# Fitting a minibinder to the strands of YiiM

A glutamate sat right beside a leucine on one strand of this site, putting a negative charge next to a patch of hydrophobic side chains. The target was YiiM, a MOSC domain-containing protein from Bacillaceae, and the binder was a helical miniprotein of 68 residues.

Target sequence: MKQKIFPLQSINVGKVETLQYGEKTLKTAMRKQPITGPAYINKVGFVADQQEFKKHGGTEKALCLYPSEHYSYWRDILQGIEVHTSLFGENLSSIGITEDNTHIGDIFKFGETVIQVTEPRTPCHKIATRYNVPDLERKMRDKGNTGFLLRVLEEGYVNPDDTLQLIETDAHEVPVSFVNHVKFFDPKNPAKIEKILAVDGLSKTLRRSLEKRIAN

Starting binder: MDKEEYKKKLIEQMGFSEEEADLAVDILFKLGISEEGMEALKEIKKKLDPAGRKLIQRIIIFLAKQLP

Predicted starting complex, target first:
Amino acid sequence: MKQKIFPLQSINVGKVETLQYGEKTLKTAMRKQPITGPAYINKVGFVADQQEFKKHGGTEKALCLYPSEHYSYWRDILQGIEVHTSLFGENLSSIGITEDNTHIGDIFKFGETVIQVTEPRTPCHKIATRYNVPDLERKMRDKGNTGFLLRVLEEGYVNPDDTLQLIETDAHEVPVSFVNHVKFFDPKNPAKIEKILAVDGLSKTLRRSLEKRIAN
Amino acid sequence: MDKEEYKKKLIEQMGFSEEEADLAVDILFKLGISEEGMEALKEIKKKLDPAGRKLIQRIIIFLAKQLP
């Protein structure tokens, strides 16, 4: 039988911190810490994240997952920086769930919640700023070690030792890694884009973006 | 738990209309509140149009919360 229950290295929520980057400062919730007790997830993510950082990514980007399997790769690149859980500000530091083995639209039970994969995470400049590594977001993109985002279908509490339980694999079986590949390396291929667009669970924002790529 | 109790849960917890909850309860009791019923719902969903898939998906989510 296929594995259905996946432990998490940690479940992380953040506090806003101010980072110094050259002569610039940046407010971010990228330094998240493991929860030690129950935490509530609503339709836009962890309530604790929202209270500390007023901006949120909307319902399609409510939770961020990053495969902890990738941390060892980054250890070589982030020389002089301790590699830690929530290395890239993710809420879910996963074990056994990666961009290759997880599909857009896959549904997981997570404590009291039910959550669904919507899109690959798009690396942003804040990660390069935090670690003072030029082009870090490009390195993540090019390697495909981006993690991915989830929407919340059912709200509720999670506890520190809760797992991800795969309820359903999306019938189209479009991996997160396939979407990454199309987004960054084959951006106008109609057949591949139509394959992605067939997935009902695809985030609305990414759907519109992909539709524009083939409309012209 | 009987059909009326499940119907109340579907309406209150999942936001089903009266008509949707009646249908969902009938389906759940025919297929079973079980892992076997879950797999049957998934197979049924594959055969439906987009509107039917959306309804069955909401029933699957509810059932997943009822099972251990």
């Amino acid at each position: 039988m296929k594995q259905k229950i996946f432990p998490l290295q940690s479940i992380n929520v953040g506090k806003v911190e101010t980072l110094q980057y050259g002569e610039k400062t940046l407010k971010t919730a990228m330094r998240k810490q493991p929860i030690t007790g129950p935490a509530y997830i609503n339709k836009v993510g962890f309530v604790a994240d929202q209270q500390e950082f007023k901006k949120h990514g909307g319902t399609e980007k409510a939770l961020c997952l990053y495969p902890s399997e990738h941390y060892s790769y980054w250890r070589d690149i982030l020389q002089g920086i301790e590699v830690h859980t929530s290395l890239f500000g993710e809420n879910l530091s996963s074990i056994g769930i990666t961009e290759d083995n997880t599909h857009i639209g896959d549904i997981f039970k997570f404590g009291e919640t039910v959550i669904q994969v919507t899109e690959p995470r798009t690396p942003c400049h804040k990660i390069a700023t935090r670690y003072n590594v030029p082009d870090l977001e490009r390195k993540m993109r090019d390697k495909g070690n981006t993690g991915f985002l989830l929407r919340v279908l059912e709200e509720g509490y999670v506890n520190p030792d809760d797992t991800l339980q795969l309820i359903e694999t999306d019938a189209h079986e479009v991996p997160v890694s396939f979407v990454n590949h199309v987004k960054f390396f084959d951006p106008k291929n109609p057949a591949k884009i139509e394959k992605i667009l067939a997935v009902d669970g695809l985030s609305k924002t990414l759907r519109r973006s992909l539709e524009k790529r083939i409309a012209n | 738990m009987d059909k009326e109790e499940y119907k109340k849960k579907l309406i209150e917890q999942m936001g089903f209309s009266e008509e949707e909850a009646d249908l969902a309860v009938d389906i759940l009791f025919k297929l079973g509140i079980s892992e076997e019923g879950m797999e049957a719902l998934k197979e049924i969903k594959k055969k439906l149009d987009p509107a039917g898939r959306k309804l069955i998906q909401r029933i699957i989510i509810f059932l997943a919360k009822q099972l251990p």

That glutamate was the target's E154, and the patch comprised its I107, V114, L153 and I167, with K109 and E168 nearby. The starting binder met this surface with helices 1, 3 and 4. At each step, a script made one or more mutations in the template, meaning the best design so far. All structures and binding changes here came from a prediction model's assessment of each interface, and none was measured.

## Helices 3 and 4 beside the target's I167 and E168

Step 1 made E39→D + A64→R, which, per the model, probably impaired recognition of the target severely. The binder's E39, on helix 3, had no steady target contact. Its A64, on helix 4, had rested against the target's I167 and hydrogen-bonded through its backbone to K109. The variant could not be placed reliably. Arginine may have been too bulky there, though the two mutations were not separated.

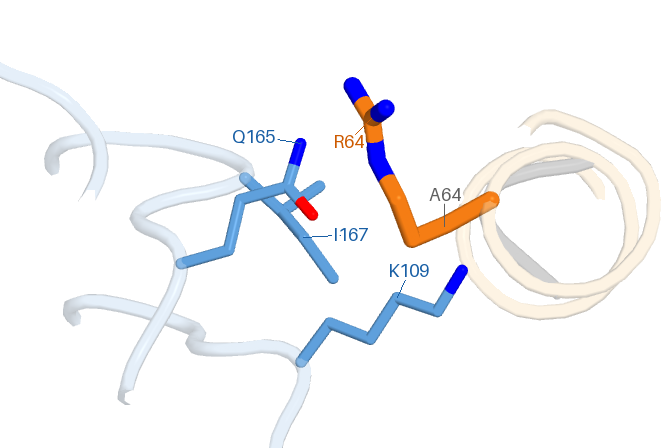
A64→R overlaid on the template's pose near target K109, Q165 and I167, with the old side chain gray, the new one orange and target residues blue. Here and below, any dashes link polar atoms that lie close in one sampled model; only those that persist from model to model count as bonds in the text.

In step 2, K45→E + A64→S + P68→Y gave a far weaker predicted binder, again with no dependable pose. K45, on helix 3, had formed a salt bridge with the target's E168, so glutamate would have set like charges face to face. Serine also put a polar group where A64 met the target's I167, and tyrosine replaced a terminal proline that only grazed target Q165. Any of these could have contributed.

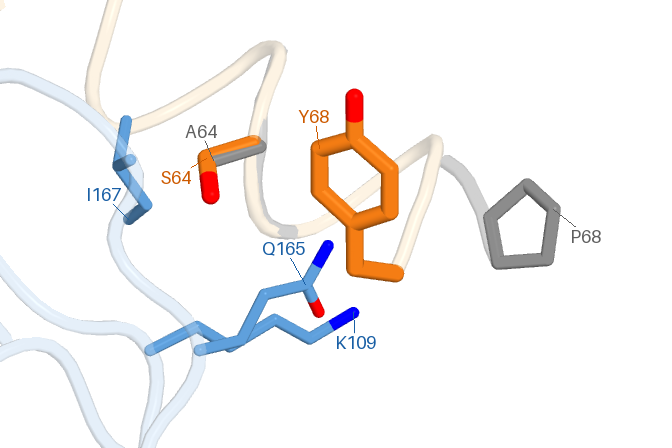
A64→S + P68→Y overlaid on the template's pose, with target K109, Q165 and I167.

Following M14→E + M38→W + Q57→D in step 3, the complex was predicted to be much less stable, and its geometry was uncertain. The binder's M14 had leaned on the target's E154 and its Q57 on I107, while M38 had no lasting contact. Acids beside a glutamate and an isoleucine were plausibly a poor match, but the large tryptophan could not be ruled out.

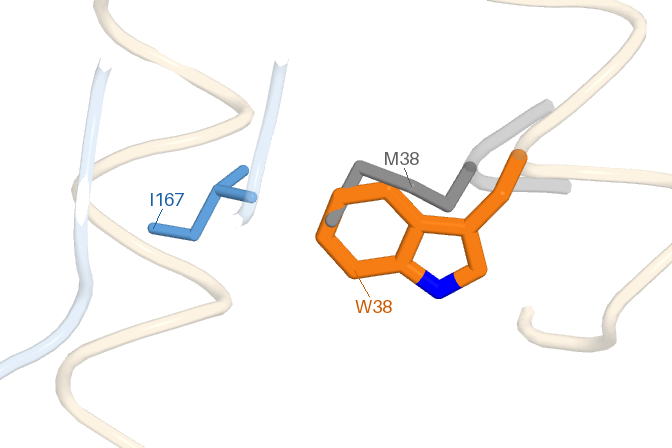
M38→W overlaid on the template's pose beside target I167.

Step 4 tried K45→I alone, which produced far looser predicted binding than the template. Isoleucine could not replace the salt bridge to the target's E168, and the model found no convincing arrangement. The result suggested that this charge pair helped hold helix 3 in place.

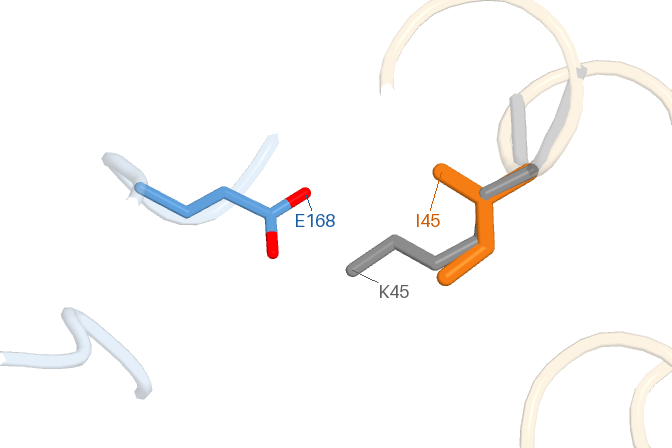
K45→I overlaid on the template's pose opposite target E168.

In step 5, the model indicated that A64→E probably disrupted recognition badly, leaving no trustworthy pose. Glutamate could in principle make the same backbone bond to the target's K109, which pointed to the side chain as the problem. Alanine's methyl group seemed to suit a snug, nonpolar spot against target I167, consistent with the arginine and serine variants. The starting design remained the template.

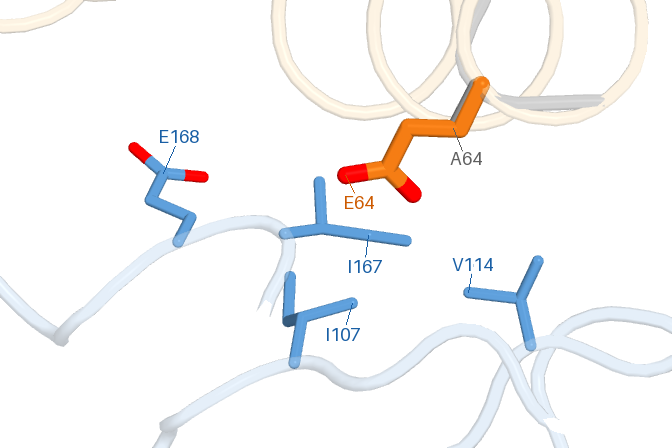
A64→E overlaid on the template's pose among target I107, V114, I167 and E168.

## Helix 1 and the target's E154

Step 6 introduced M14→R, and the variant was a much stronger predicted binder. Methionine had simply packed against the target's E154, whereas arginine formed a salt bridge with it. A long, positive side chain probably answered that carboxylate better than a neutral one could. The binder's K65 also gained a hydrogen bond to the backbone of target E112. This variant became the template.

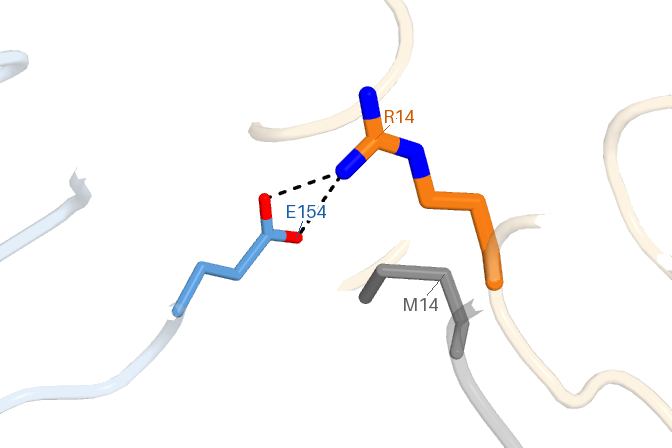
M14→R on helix 1, with target E154.

After Q13→R + Q57→K + R58→E in step 7, the modelled complex was more stable. Q13 had made no steady contact, but R13 lay against the target's E154 and formed its own salt bridge. On helix 4, K57 gave up glutamine's packing on target I107 and only brushed that residue, Q116, E168 and D170. Position 58 had no lasting contact before or after.

The pose also shifted. The binder's R14 gained a hydrogen bond to the backbone of target L153, while coming close to the like charge of target K43, and binder M38 settled on I167. Meanwhile, the binder's K42 and K46 stopped packing on target E168 and A171, respectively, and its R53 lost a salt bridge with D200. R13 offered the most obvious explanation for the gain, but it was not tested alone. All three mutations were carried forward.

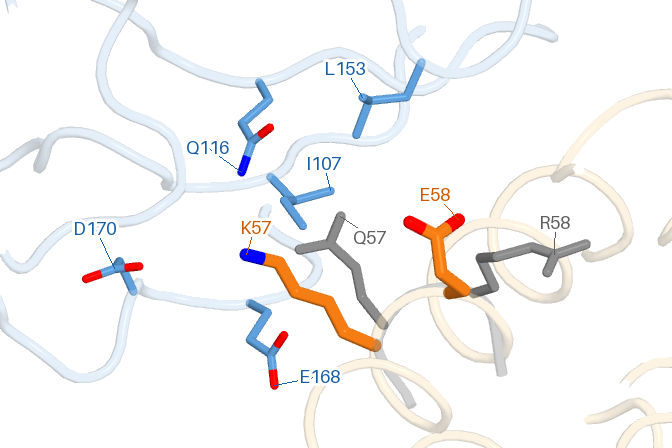
Q57→K + R58→E on helix 4, with target I107, Q116, L153, E168 and D170.

In step 8, R14→F produced far looser computed binding, with no reliable placement. Phenylalanine could offer neither the salt bridge to the target's E154 nor a side-chain hydrogen bond to L153. Relief from the nearby positive charge of target K43 apparently did not compensate, and the rigid ring may also have fitted poorly.

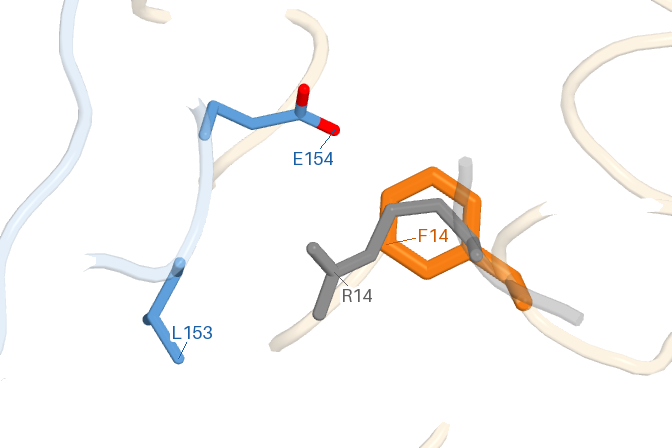
R14→F overlaid on the template's pose near target L153 and E154.

## The rim at the target's E112 and Q165

Step 9 paired E35→Y + K65→R, which the model suggested probably enhanced recognition. On helix 3, E35 had hardly reached the target's Q165, whereas tyrosine both packed against it and hydrogen-bonded to it. On helix 4, R65 kept lysine's bonds to the backbone of target E112 and E155 and its packing on E154. It lost a backbone bond to K109 but added packing and a salt bridge with E112. Arginine's broad guanidinium group likely suited this cluster of oxygen atoms. Either mutation could have driven the gain, and both entered the template.

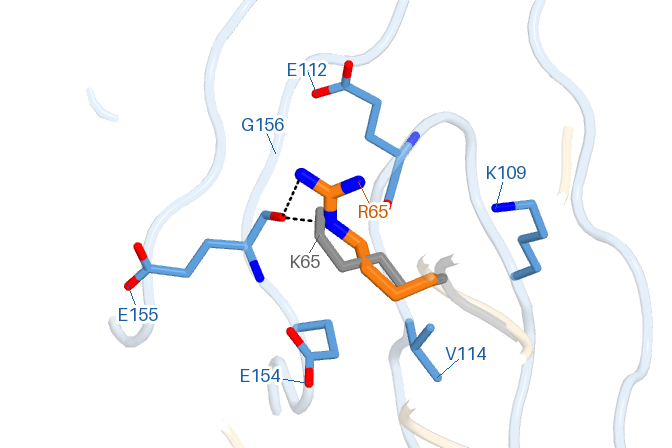
K65→R with target K109, E112, V114, E154, E155 and G156.

Step 10's Y35→F + K45→P + I61→V yielded a much weaker predicted binder whose pose was unresolved. Phenylalanine lacked the hydroxyl for bonding to the target's Q165. Proline removed the charge facing target E168 and risked distorting helix 3. Valine shortened the binder's I61, which had nestled among target I107, V114 and L153. Since losing K45 had been costly in step 4, this result said little about the two subtler changes.

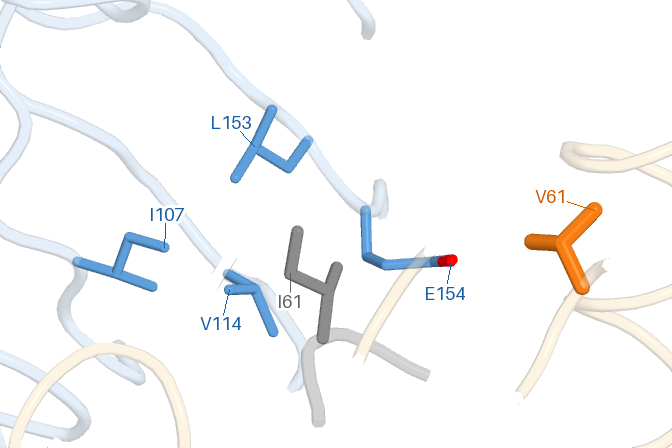
I61→V overlaid on the template's pose among target I107, V114, L153 and E154.

With E39→W + K42→Q + R65→W + P68→Q in step 11, the complex was expected to be far less stable, and no clear pose emerged. In the template, the binder's E39 had paired with the target's K4. Binder K42 sat near that same positive charge and bonded to the backbone of target I167, while P68 only skimmed K109. Replacing R65 with tryptophan removed the charge facing target E112, a plausible cause that could not be separated from the others.

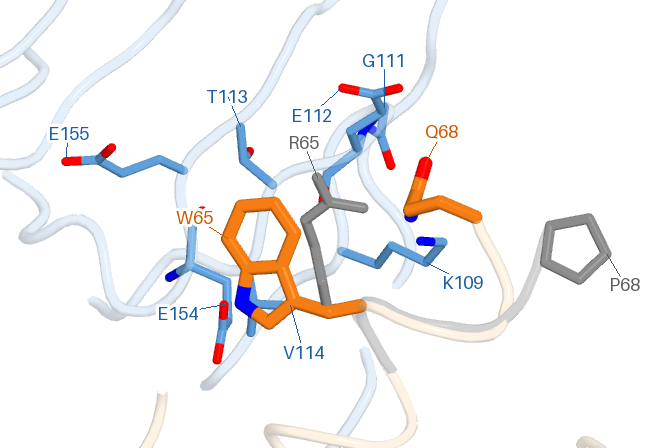
R65→W + P68→Q overlaid on the template's pose, with target residues including K109, E112, E154 and E155.

## Helix 4 on the hydrophobic patch

In step 12, I60→K + I61→W + A64→H + R65→H produced much looser predicted binding, without a credible pose. The binder's I60 had only lightly touched the target's I167 and E168, but the other three were close contacts. Rings at positions 61 and 64 may have crowded the patch, and histidine, shorter and mostly uncharged, was an unlikely substitute for R65 beside target E112. The template was unchanged.

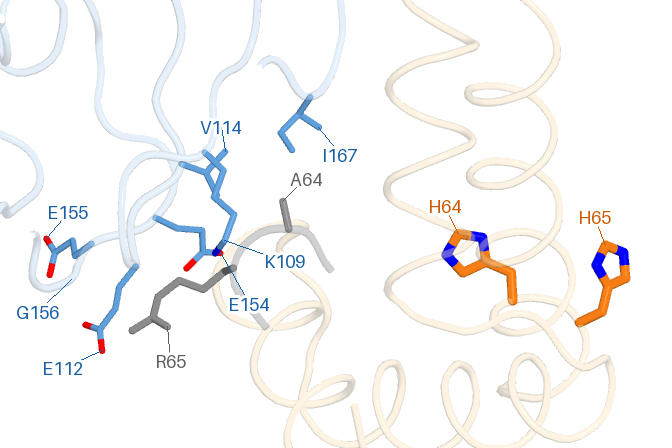
R65→H + A64→H overlaid on the template's pose, with target residues including K109, E112, E154 and I167.

## Helix 2 and the binder's outlying positions

Step 13 made I27→L, which by the model's account probably left recognition intact. Neither side chain at this helix 2 position kept contact with the target. The salt bridge between binder E39 and target K4 disappeared, suggesting that it was dispensable. The mutation was not kept.

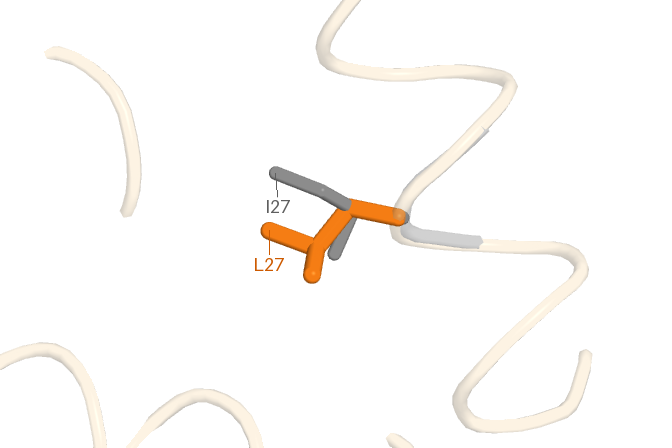
I27→L, with no target residue close enough to draw.

In step 14, L23→E + A51→K gave a predicted binder about as effective as the template. These positions, on helices 2 and 4, had no steady target contact before or after, which probably explained why new charges were tolerated. Binder E39 again let go of target K4, and the template stayed as it was.

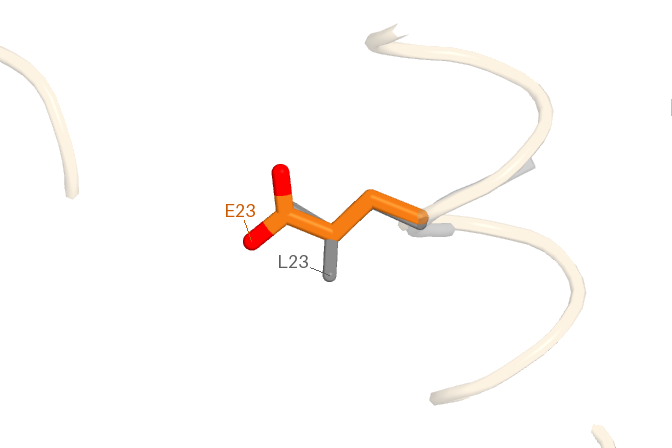
L23→E, with no target residue within drawing range.

## The contacts at the target's L153, E154 and Q165

Following R14→K + Y35→H in step 15, the modelled complex was far less stable. Lysine kept the positive charge but merely grazed the target's L153, losing both the backbone hydrogen bond and the salt bridge with E154. Histidine scarcely reached target Q165.

Elsewhere, the binder's R13 lost its own salt bridge with E154, its R65 stopped packing on E112, and its I61 traded target I107 for E154. Position 14 therefore seemed to need arginine's reach and shape as well as its charge, although the loss of tyrosine may have shared the blame.

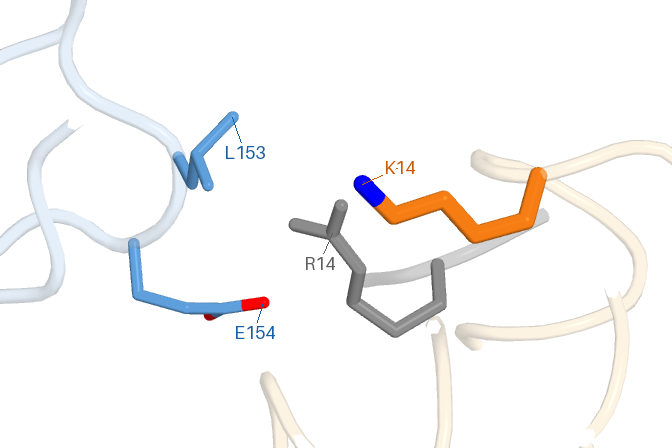
R14→K beside target L153 and E154.

## The binder's body and its face toward I167

Step 16 combined F16→L + L31→N + A51→K + Q66→E and produced tighter predicted binding than the template. The mutations lay in the loop after helix 1, on helix 2 and on helix 4, and none of these positions had a steady target contact in either form. The contacts did not explain the gain. All four were carried forward.

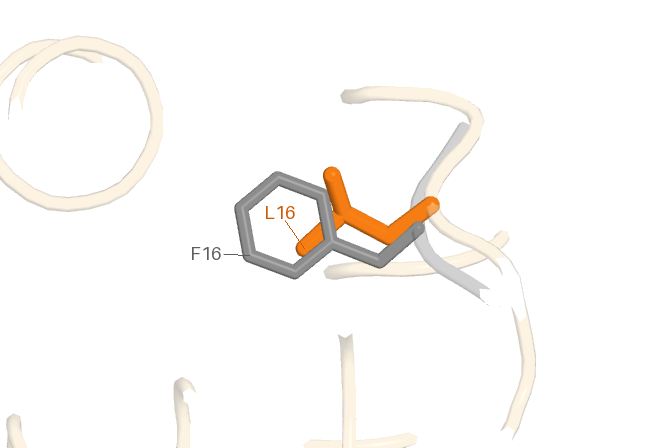
F16→L, with no target residue near enough to show.

In step 17, M38→V probably left recognition about the same, according to the model. Methionine had packed on the target's I167, while the shorter valine only brushed it and target Q3. That packing apparently contributed little, but the swap brought no advantage and M38 stayed.

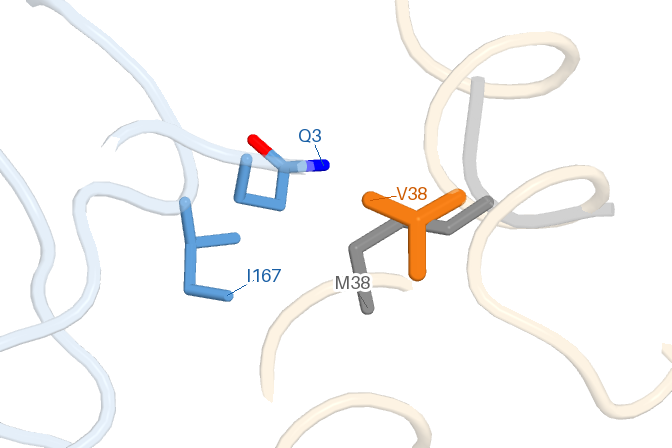
M38→V with target Q3 and I167.

Step 18 tried K42→Q + K57→Y, and the variant was a weaker predicted binder. Q42 kept the hydrogen bond to the backbone of target I167 and bonded to E168, where lysine had packed. Y57 packed on the target's I107 and hydrogen-bonded to Q116, both of which K57 had only brushed. However, the binder's Y35 lost its hold on target Q165. That loss, or the removal of two positive charges near target E168, may have outweighed the new contacts, and neither mutation was kept.

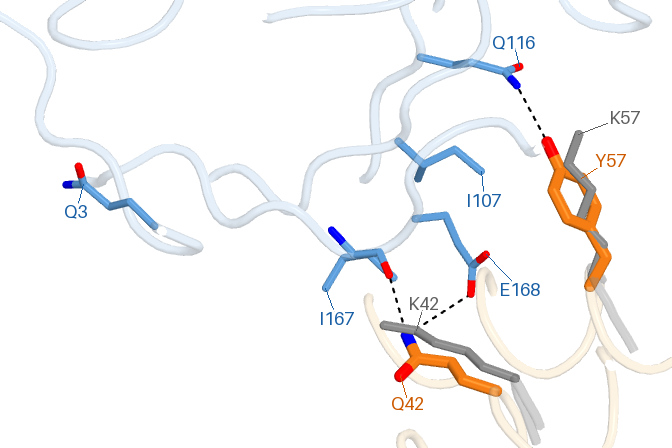
K42→Q + K57→Y with target Q3, I107, Q116, I167 and E168.

## What this surface of YiiM wanted

The best design overall came from step 16. It had a confidently modelled interface and far better predicted binding than the start, and it carried Q13→R + M14→R + F16→L + L31→N + E35→Y + A51→K + Q57→K + R58→E + K65→R + Q66→E.

Best binder: MDKEEYKKKLIERRGLSEEEADLAVDILFKNGISYEGMEALKEIKKKLDPKGRKLIKEIIIFLARELP

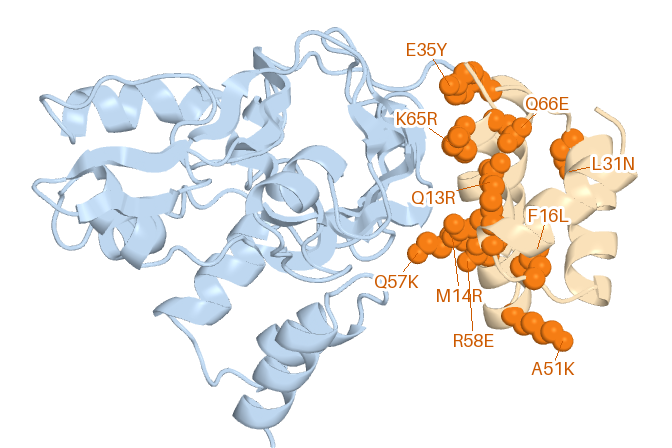
The whole final complex, with the target pale blue, the binder pale orange and side chains that differ from the start as orange spheres.

The predictions favored positive side chains facing the target's glutamates. The clearest cases, each supported by single mutations, were the binder's R14 at target E154 and its K45 at E168. Arginines at binder positions 13 and 65 also suited target E154 and E112, as did a tyrosine at 35 against Q165, though these arrived in groups.

Amid those polar contacts, the predictions favored a compact hydrophobic center, with the binder's I61 on target I107, V114 and L153 and its small A64 against I167. The backbones of binder A64 and L67 bonded to target K109, and binder K42 bonded to the backbone of I167. Position 38 accepted either methionine or valine.

The changes to avoid, as far as the model could tell, were enlarging or charging A64, removing the charge at 45, and putting a ring at 14. Even lysine at 14 looked doubtful, and new contacts were no guarantee of a gain when established ones slipped elsewhere.